# A nanobody against a VapC family toxin

A helical leucine, flanked by an arginine, a serine and a loop aspartate, marks this site on a type II toxin-antitoxin system VapC family toxin from an Alphaproteobacteria bacterium. All structures and binding outcomes here are computed, not measured.

Target sequence: MNYLLDTHILLSALYDDAQLSSDVRAALTSPDHRFFVSHASLWEISLQQQQGRLDYDPDFYALLERTNLNQLPIDLRHIAGTAALPPMHKDPFDRMLVAQAAAEGMVIVTDDVRLSLYDVPLLRN

Starting nanobody: QVQLVESGGGLVQAGGSLRLSCAASGFTFGSHAMYWYRQAPGKEREWVAAISPSGDYTEYADSVKGRFTISRDNAKNTVYLQMNSLKPEDTAVYYCYVFLSGNYWGQGTQVTVSA

This is the structural model for those sequences.
Amino acid sequence: MNYLLDTHILLSALYDDAQLSSDVRAALTSPDHRFFVSHASLWEISLQQQQGRLDYDPDFYALLERTNLNQLPIDLRHIAGTAALPPMHKDPFDRMLVAQAAAEGMVIVTDDVRLSLYDVPLLRN
Amino acid sequence: QVQLVESGGGLVQAGGSLRLSCAASGFTFGSHAMYWYRQAPGKEREWVAAISPSGDYTEYADSVKGRFTISRDNAKNTVYLQMNSLKPEDTAVYYCYVFLSGNYWGQGTQVTVSA
């Protein structure tokens, strides 16, 4: 199974794994699963740091590199896919994650109930 | 074949109420989120409301929050839109919508709210 972490789940996995559910932790330790982090989430983190909503960590990229998380770049299919989504949410990062998960056949790991309104599979944290 | 059939539209005075229904067939209704959209004359189609597959989570456009309620009956394969405190600005064709492997729209039902 290929999983795509949302930004909050990524931060929990890196900094505070006690916030992860037992199902998400079990999935993260299984050799049958691959986990991805979108470049959209990394960009969102950079913006939150600039806004002072998230503390700057100079070791963030080194920490990310030590994980088994695969990076998922944004491509034209993903961008075009955001236009095909119902125009319910204004958050461009969430819409990009949904478009990427649909295009790549991934399951989104999230605790955001709003994503249940999109036709993509979820693993709820 | 996927079908969405809206009903319950009509003419109503401002402050009145209407309940729209959308009967769905040709897919596993209870497995999909359902949506209402509307299109006023000369305007682009806009989202109105959405409901999760189980019906336990709903969202609304700001212009209708507190006045409209989306609901579903998965045993009847039907999604509803209860519209209260109607305003002339709510005048539009209302469409039921689902995304499966593509976009599926009903034919729409006209709602006209007179002053």
């Amino acid at each position: 199974m290929n999983y795509l972490l949302d930004t909050h789940i990524l931060l929990s996995a890196l900094y505070d794994d006690a916030q992860l559910s037992s199902d998400v932790r079990a999935a993260l330790t299984s050799p049958d699963h691959r986990f991805f982090v979108s470049h959209a989430s990394l960009w969102e983190i950079s913006l939150q740091q600039q806004q002072g909503r998230l503390d700057y960590d100079p070791d963030f990229y080194a920490l990310l590199e030590r994980t088994n998380l695969n990076q998922l770049p944004i491509d034209l299919r993903h961008i075009a896919g955001t236009a095909a989504l119902p125009p319910m949410h204004k958050d461009p990062f969430d819409r990009m994650l949904v478009a990427q998960a649909a295009a790549e056949g991934m399951v989104i790991v999230t605790d955001d109930v709003r994503l249940s309104l999109y036709d993509v599979p979820l693993l709820r944290n | 074949q996927v079908q969405l059939v809206e009903s319950g539209g009509g003419l109503v005075q401002a402050g009145g109420s209407l309940r729209l229904s959308c009967a769905a067939s040709g897919f596993t209704f209870g497995s999909h989120a359902m949506y209402w959209y509307r299109q006023a004359p000369g305007k682009e189609r806009e989202w109105v409301a959405a409901i999760s597959p189980s019906g336990d989570y709903t969202e609304y456009a700001d212009s209708v929050k507190g006045r409209f309620t989306i609901s579903r009956d998965n045993a009847k394969n039907t999604v509803y839109l209860q519209m209260n405190s109607l305003k002339p600005e709510d005048t539009a064709v209302y469409y039921c919508y689902v995304f499966l492997s593509g976009n599926y729209w009903g034919q729409g039902t006209q709602v006209t709210v007179s002053a």

Numbering runs sequentially along each chain, without an antibody scheme. The target presents Val113, Arg114, Ser116 and Leu117 on a helix, and Pro86, Pro87, Met88, His89, Tyr118 and Asp119 on loops. Every substitution is in the binder, and each variant is compared with the reference, the best design so far.

## CDR2 and the target helix

Tyr57Gln replaces a CDR2 ring that lies against target Val113, Arg114 and Leu117. With this substitution, predicted affinity increases greatly, and the variant becomes the reference. Gln57 still meets Val113 and Leu117. Elsewhere, binder His32 gains a hydrogen bond to Asp119 and Trp47 reaches Pro87, while Ala33, Ala50 and Glu59 ease off Leu117. The slimmer side chain may let the whole nanobody settle differently.

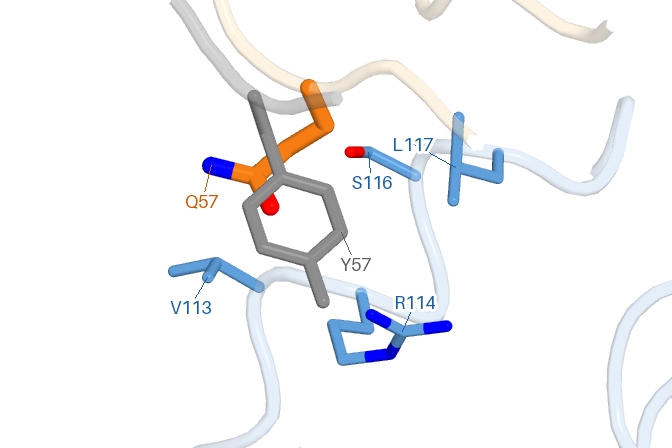
Tyr57Gln beside Val113, Arg114, Ser116 and Leu117, with the old side chain gray, the new one orange and target residues blue. In every panel, a dashed line is a polar contact in that particular model; the text goes by what most predictions agree on, which may be fewer bonds.

Ser52Asn + Phe99Thr changes a CDR2 serine resting on target Ser116 and a CDR3 ring against target Ala102 and Asp119. Should the binder carry both, its predicted affinity rises, so this is the new reference. Asn52 hydrogen-bonds to Ser116 and extends to Leu117, while Thr99 only grazes Asp119. The amide's reach is a plausible cause, but neither substitution is tested alone.

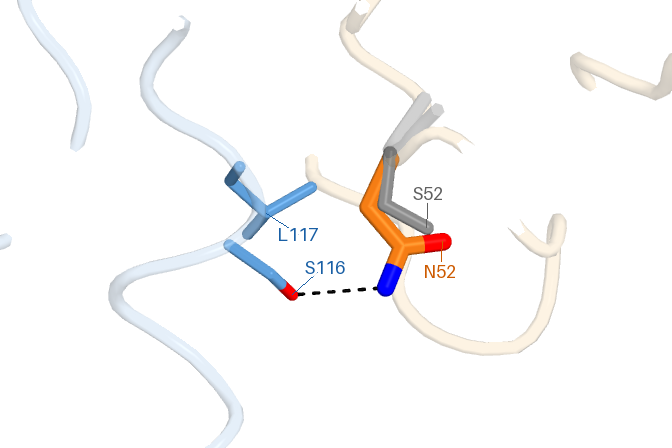
Ser52Asn with target Ser116 and Leu117.

Ala50Val + Gln57Lys alters two CDR2 residues: the alanine touches target Met88, and the glutamine, besides meeting Val113 and Leu117, hydrogen-bonds to Arg114 in this reference. For this pair, modelled binding gets much worse, and no reliable complex emerges. Valine may crowd Met88, or lysine may be repelled by Arg114.

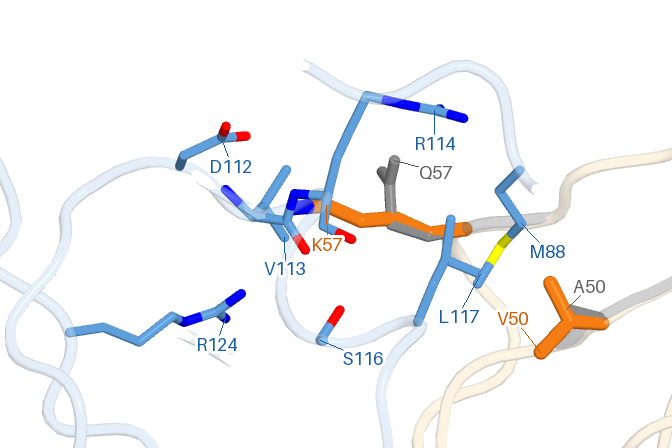
Ala50Val + Gln57Lys laid onto the reference pose, near target Met88, Val113, Arg114 and Leu117.

Glu59Ser removes a CDR2 carboxylate that forms a salt bridge with target Arg114, on a side chain that also touches Met88. The predicted consequence is essentially preserved binding, and the reference stays. Ser59 keeps the Met88 contact without the bridge. An exposed ion pair often adds little, because water solvates both partners well.

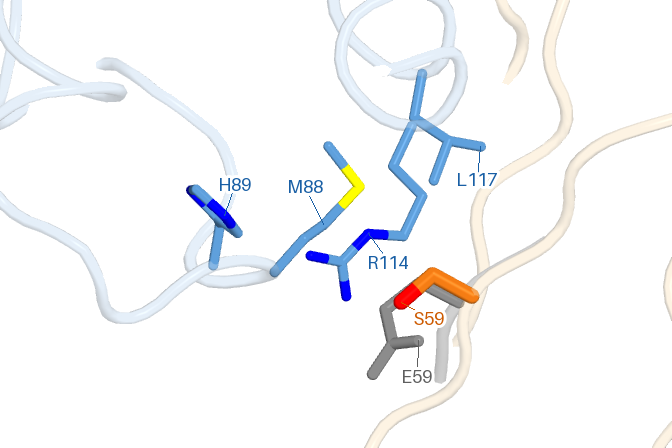
Glu59Ser with target Met88, His89, Arg114 and Leu117.

## CDR1 and the target loops

Ser31Ala + Tyr35His changes a serine that skims target Asp119 and a tyrosine that lies on Pro86 and Met88, hydrogen-bonding to the backbone of Leu117 and Asp119. The pair leaves the modelled hold on the target looser and is dropped. Ala31 still skims Asp119, and binder Ala33 gains contact with Leu117. His35 keeps Pro86 and Met88 but loses the hydrogen bonds, probably being too short. That is the likelier cause, though it is not isolated.

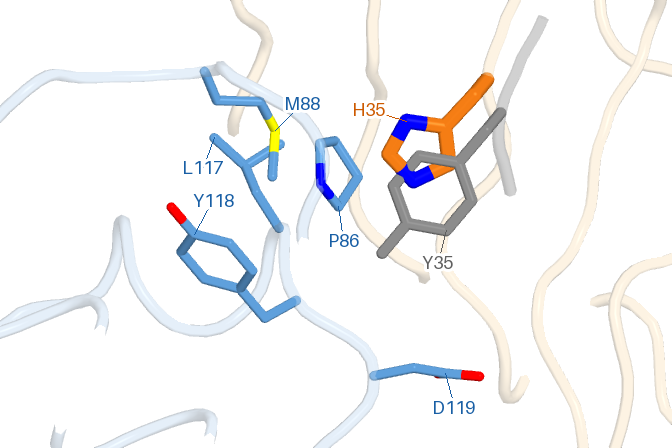
Tyr35His with target Pro86, Met88, Leu117, Tyr118 and Asp119.

Ala33Pro replaces a CDR1 methyl group that rests against target Asp119. The prediction flags an affinity gain, and the variant becomes the reference. Pro33 spans Leu117, Tyr118 and Asp119. Its compact ring appears to fill the available space, and it may also stiffen the loop.

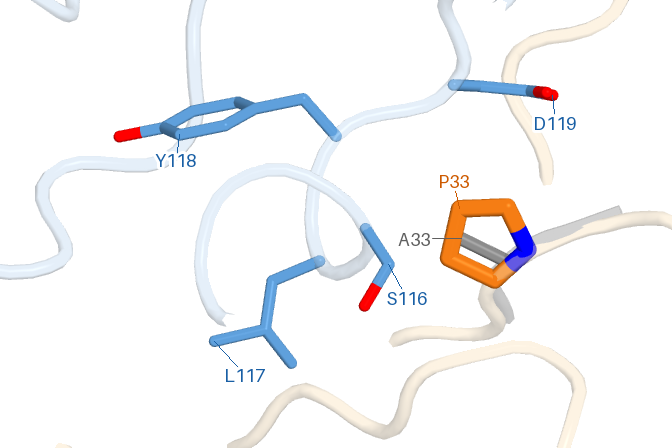
Ala33Pro with target Ser116, Leu117, Tyr118 and Asp119.

## Around Met88 and Leu117, and along CDR3

Glu59Trp puts an indole in place of the glutamate that touches target Met88 and pairs with Arg114. In that event, affinity is expected to decrease sharply, and the model finds no dependable placement. Since serine gives up the same salt bridge without evident cost, bulk is the more likely problem.

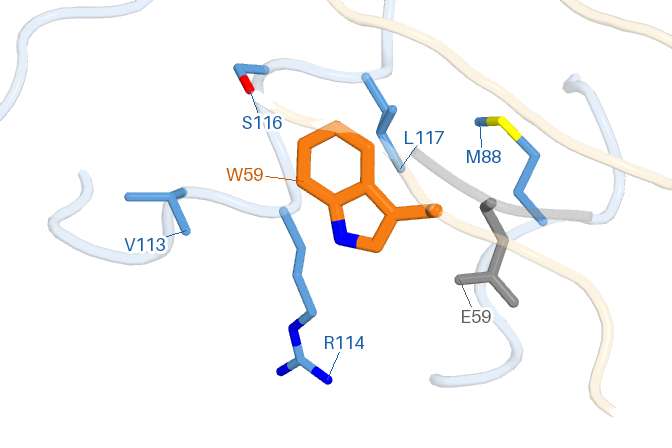
Glu59Trp with target Met88, Val113, Arg114, Ser116 and Leu117.

Asn103Ser shortens a CDR3 residue that has no consistent contact with the target. Should the binder carry it, predicted affinity holds about steady, and it is not kept. Ser103 likewise makes no lasting contact, as fits a position outside the interface.

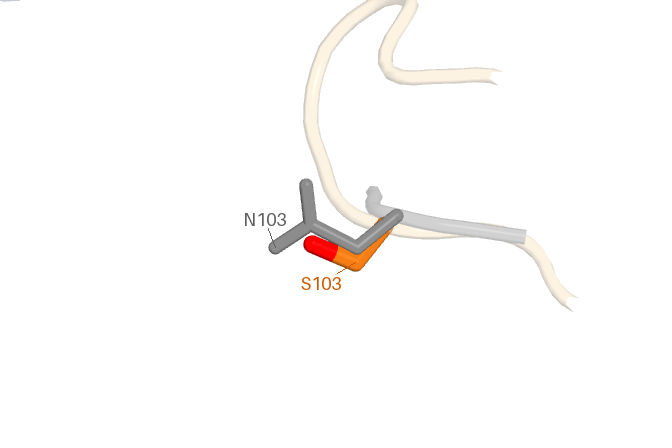
Asn103Ser, with no target residue close enough to be drawn.

Ala50Leu + Thr58Val changes two lightly engaged CDR2 residues, the alanine brushing target Met88 and Leu117, the threonine Arg114 and Leu117. Here, computed binding gets far worse, with no credible bound arrangement. Valine is about the size of threonine, so crowding by Leu50 is the more natural suspect, although the pair cannot settle this.

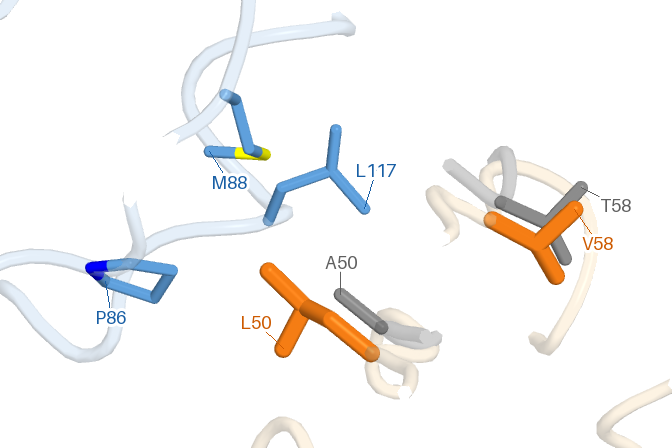
Ala50Leu + Thr58Val near target Pro86, Met88 and Leu117.

Pro33Arg replaces the ring that lies across target Leu117, Tyr118 and Asp119. The predicted consequence is greatly weakened binding, and the complex can no longer be modelled with confidence. Arginine could in principle pair with Asp119, but a spot that suits alanine and proline seems too confined for a long, charged chain.

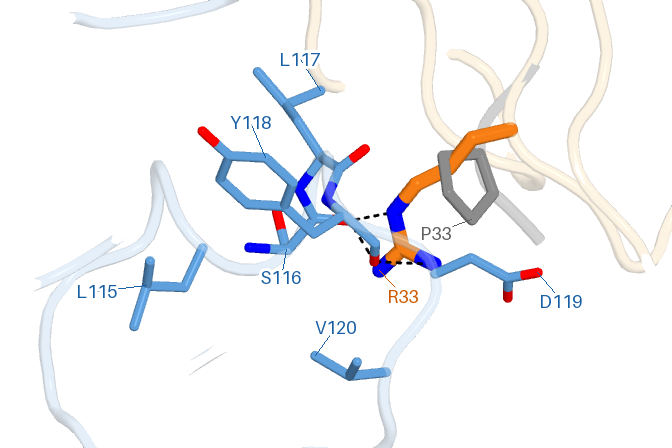
Pro33Arg beside the target stretch from Leu115 to Val120.

Val98Leu enlarges a CDR3 residue that only grazes target Asp119. It leaves the predicted hold much as it was, and the reference is unchanged. Leu98 remains peripheral, while binder Thr99 trades its packing against Asp119 for a hydrogen bond, apparently an even exchange.

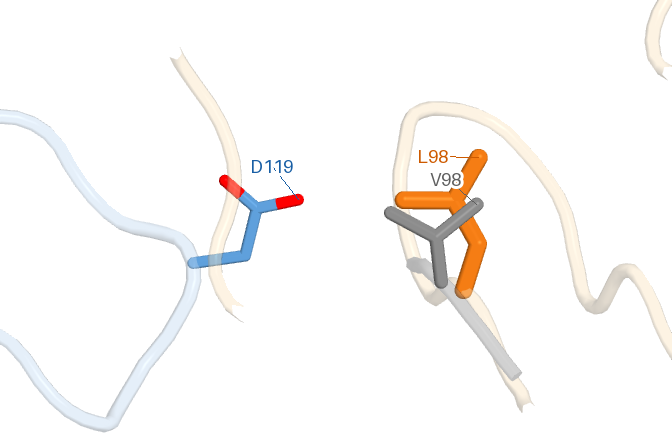
Val98Leu with target Asp119.

Asn52Tyr replaces the amide that hydrogen-bonds to target Ser116 and leans on Leu117. The prediction flags a large affinity loss, with no trustworthy pose. Serine and asparagine both fit here, so the ring is probably too big to sit against the helix.

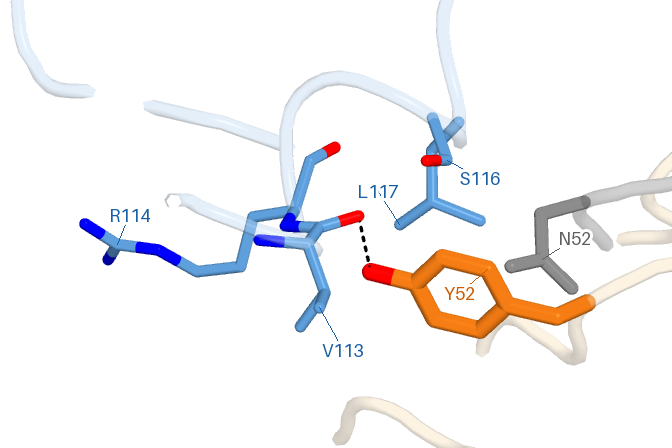
Asn52Tyr with target Val113, Arg114, Ser116 and Leu117.

Ala50Asp introduces a charge where alanine lightly touches target Met88 and Leu117. With this substitution alone, predicted affinity decreases steeply and no convincing complex forms. A carboxylate would have to shed water between nonpolar side chains. The earlier valine and leucine variants suggest that added size is also a liability.

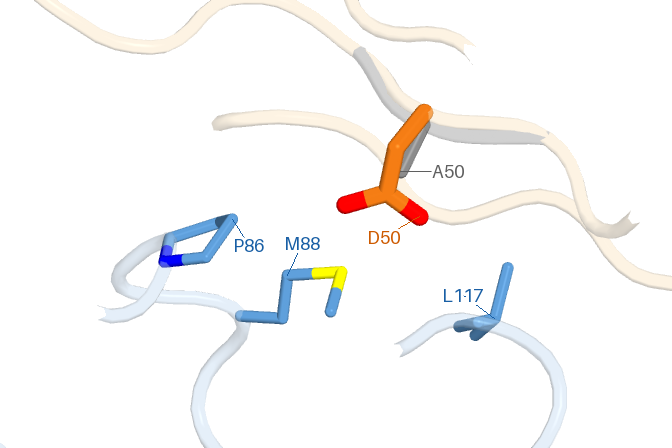
Ala50Asp laid onto the reference pose, near target Pro86, Met88 and Leu117.

## Asp119 and the wider contact surface

His32Asn replaces a CDR1 imidazole that both rests on and hydrogen-bonds to target Asp119. Should the binder carry it, modelled affinity falls, so histidine stays. Asn32 hardly reaches Asp119, and binder Pro33 loses Tyr118. A new hydrogen bond from Thr99 to Asp119 seems not to make up for the histidine's reach and flat face.

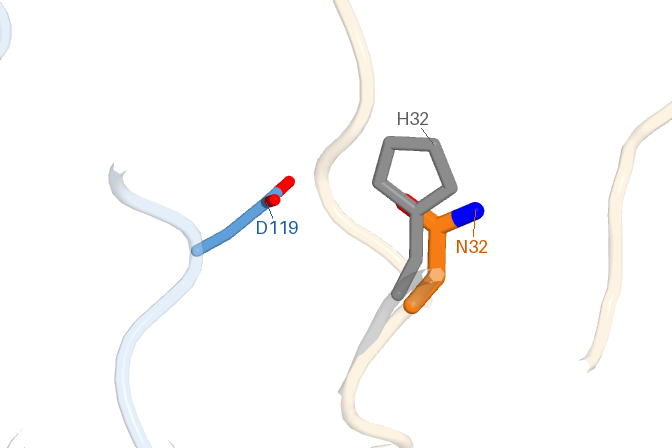
His32Asn with target Asp119.

Ile51Phe + Leu100Thr changes a CDR2 residue that skims target Leu117 and a CDR3 residue whose backbone hydrogen-bonds to Asp119. For these two, predicted binding gets worse. Phe51 remains marginal, and Thr100 loses the backbone bond. Binder Thr99 gains a hydrogen bond to Asp119, but both it and His32 stop packing there. Either substitution could be disturbing the fit around the aspartate.

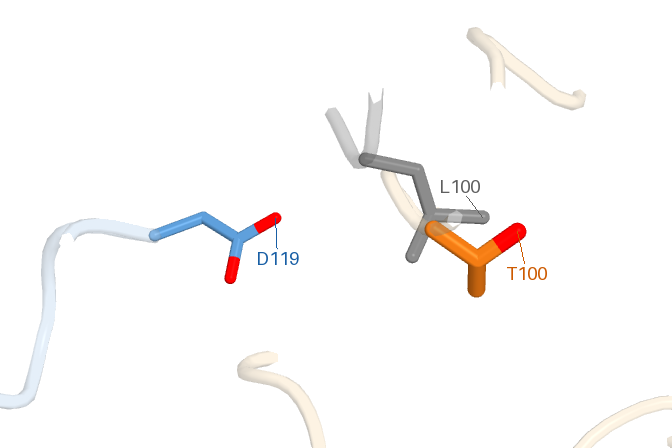
Leu100Thr with target Asp119.

Thr58Trp greatly enlarges a CDR2 residue in faint contact with target Arg114 and Leu117. The computed consequence is roughly preserved binding, and the variant is not adopted. Trp58 just brushes Leu117, so the side chain presumably points away from the interface. This tolerance adds to the suspicion of Leu50 in the earlier pair.

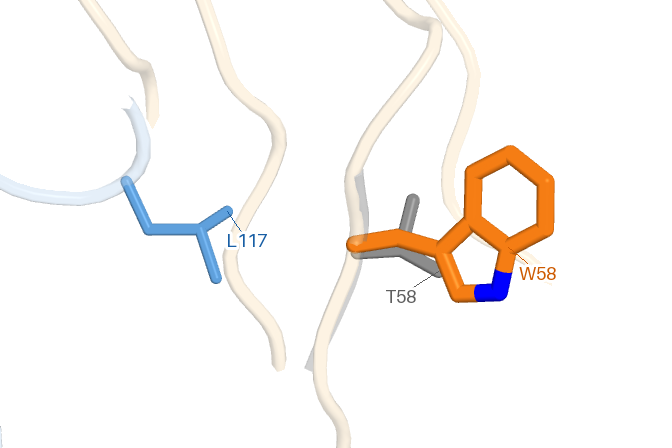
Thr58Trp with target Leu117.

Tyr35Met + Leu100Lys replaces the tyrosine that lies on target Pro86 and hydrogen-bonds to the Leu117 backbone, along with the leucine whose backbone bonds to Asp119. The pair leaves the predicted hold much looser. Lys100 keeps its backbone bond, whereas Met35 touches Pro86 and Met88 but has no hydroxyl for Leu117; binder Pro33 also loses Tyr118. As with histidine at position 35, the missing hydrogen bond is a likely but unisolated cause.

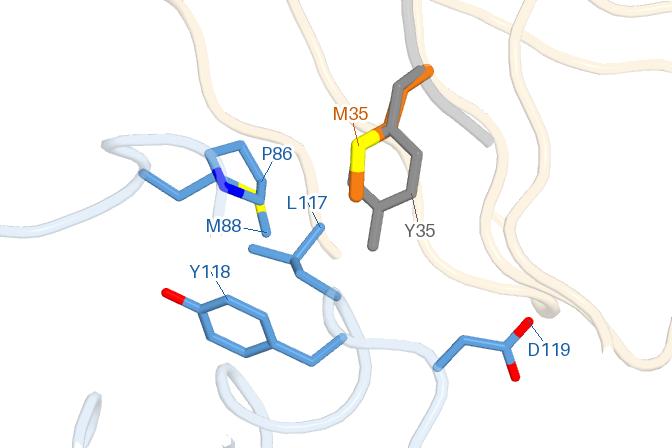
Tyr35Met with target Pro86, Met88, Leu117, Tyr118 and Asp119.

Pro33Phe + Gln57Met changes the proline across target Leu117, Tyr118 and Asp119, and the glutamine against Val113 and Leu117. The prediction flags a severe affinity loss, and the binder finds no well-defined position. Phenylalanine may overfill position 33, as arginine seems to, though methionine could contribute.

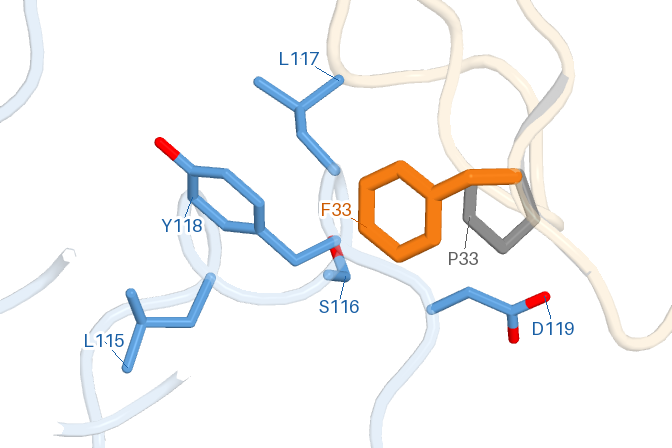
Pro33Phe laid onto the reference pose, beside the target stretch from Leu115 to Asp119.

## The interface as a whole

The best design carries Ala33Pro + Ser52Asn + Tyr57Gln + Phe99Thr. It is predicted to bind far better than the starting nanobody, with a confidently modelled interface.

Final nanobody: QVQLVESGGGLVQAGGSLRLSCAASGFTFGSHPMYWYRQAPGKEREWVAAINPSGDQTEYADSVKGRFTISRDNAKNTVYLQMNSLKPEDTAVYYCYVTLSGNYWGQGTQVTVSA

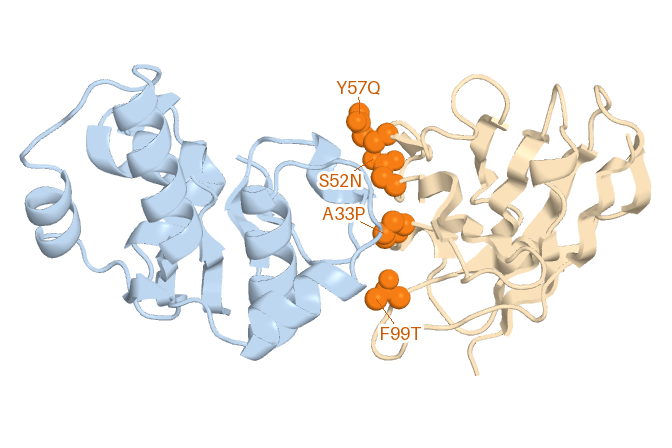
The final complex, with the target pale blue, the binder pale orange and side chains that differ from the start as orange spheres.

The predictions favor a close fit of modest side chains around target Leu117. On the binder, that means proline at 33, glutamine in preference to tyrosine at 57, and a small polar residue at 52, where asparagine can hydrogen-bond to Ser116. Alanine is the safest choice at 50, beside target Met88.

They also favor well-placed hydrogen-bond donors: binder Tyr35 for the Leu117 backbone, and His32 and the backbone of Leu100 for Asp119, with Thr99 alongside. Framework Trp47, never varied, covers target Pro87 and Met88. The salt bridge from Glu59 to target Arg114 appears dispensable, and binder positions 58, 98 and 103 show some freedom without any predicted gain.

The main things to avoid are long or bulky side chains at binder positions 33, 52 and 59, a negative charge and probably any extra size at 50, and substitutions that give up the hydrogen bonds from 32 or 35.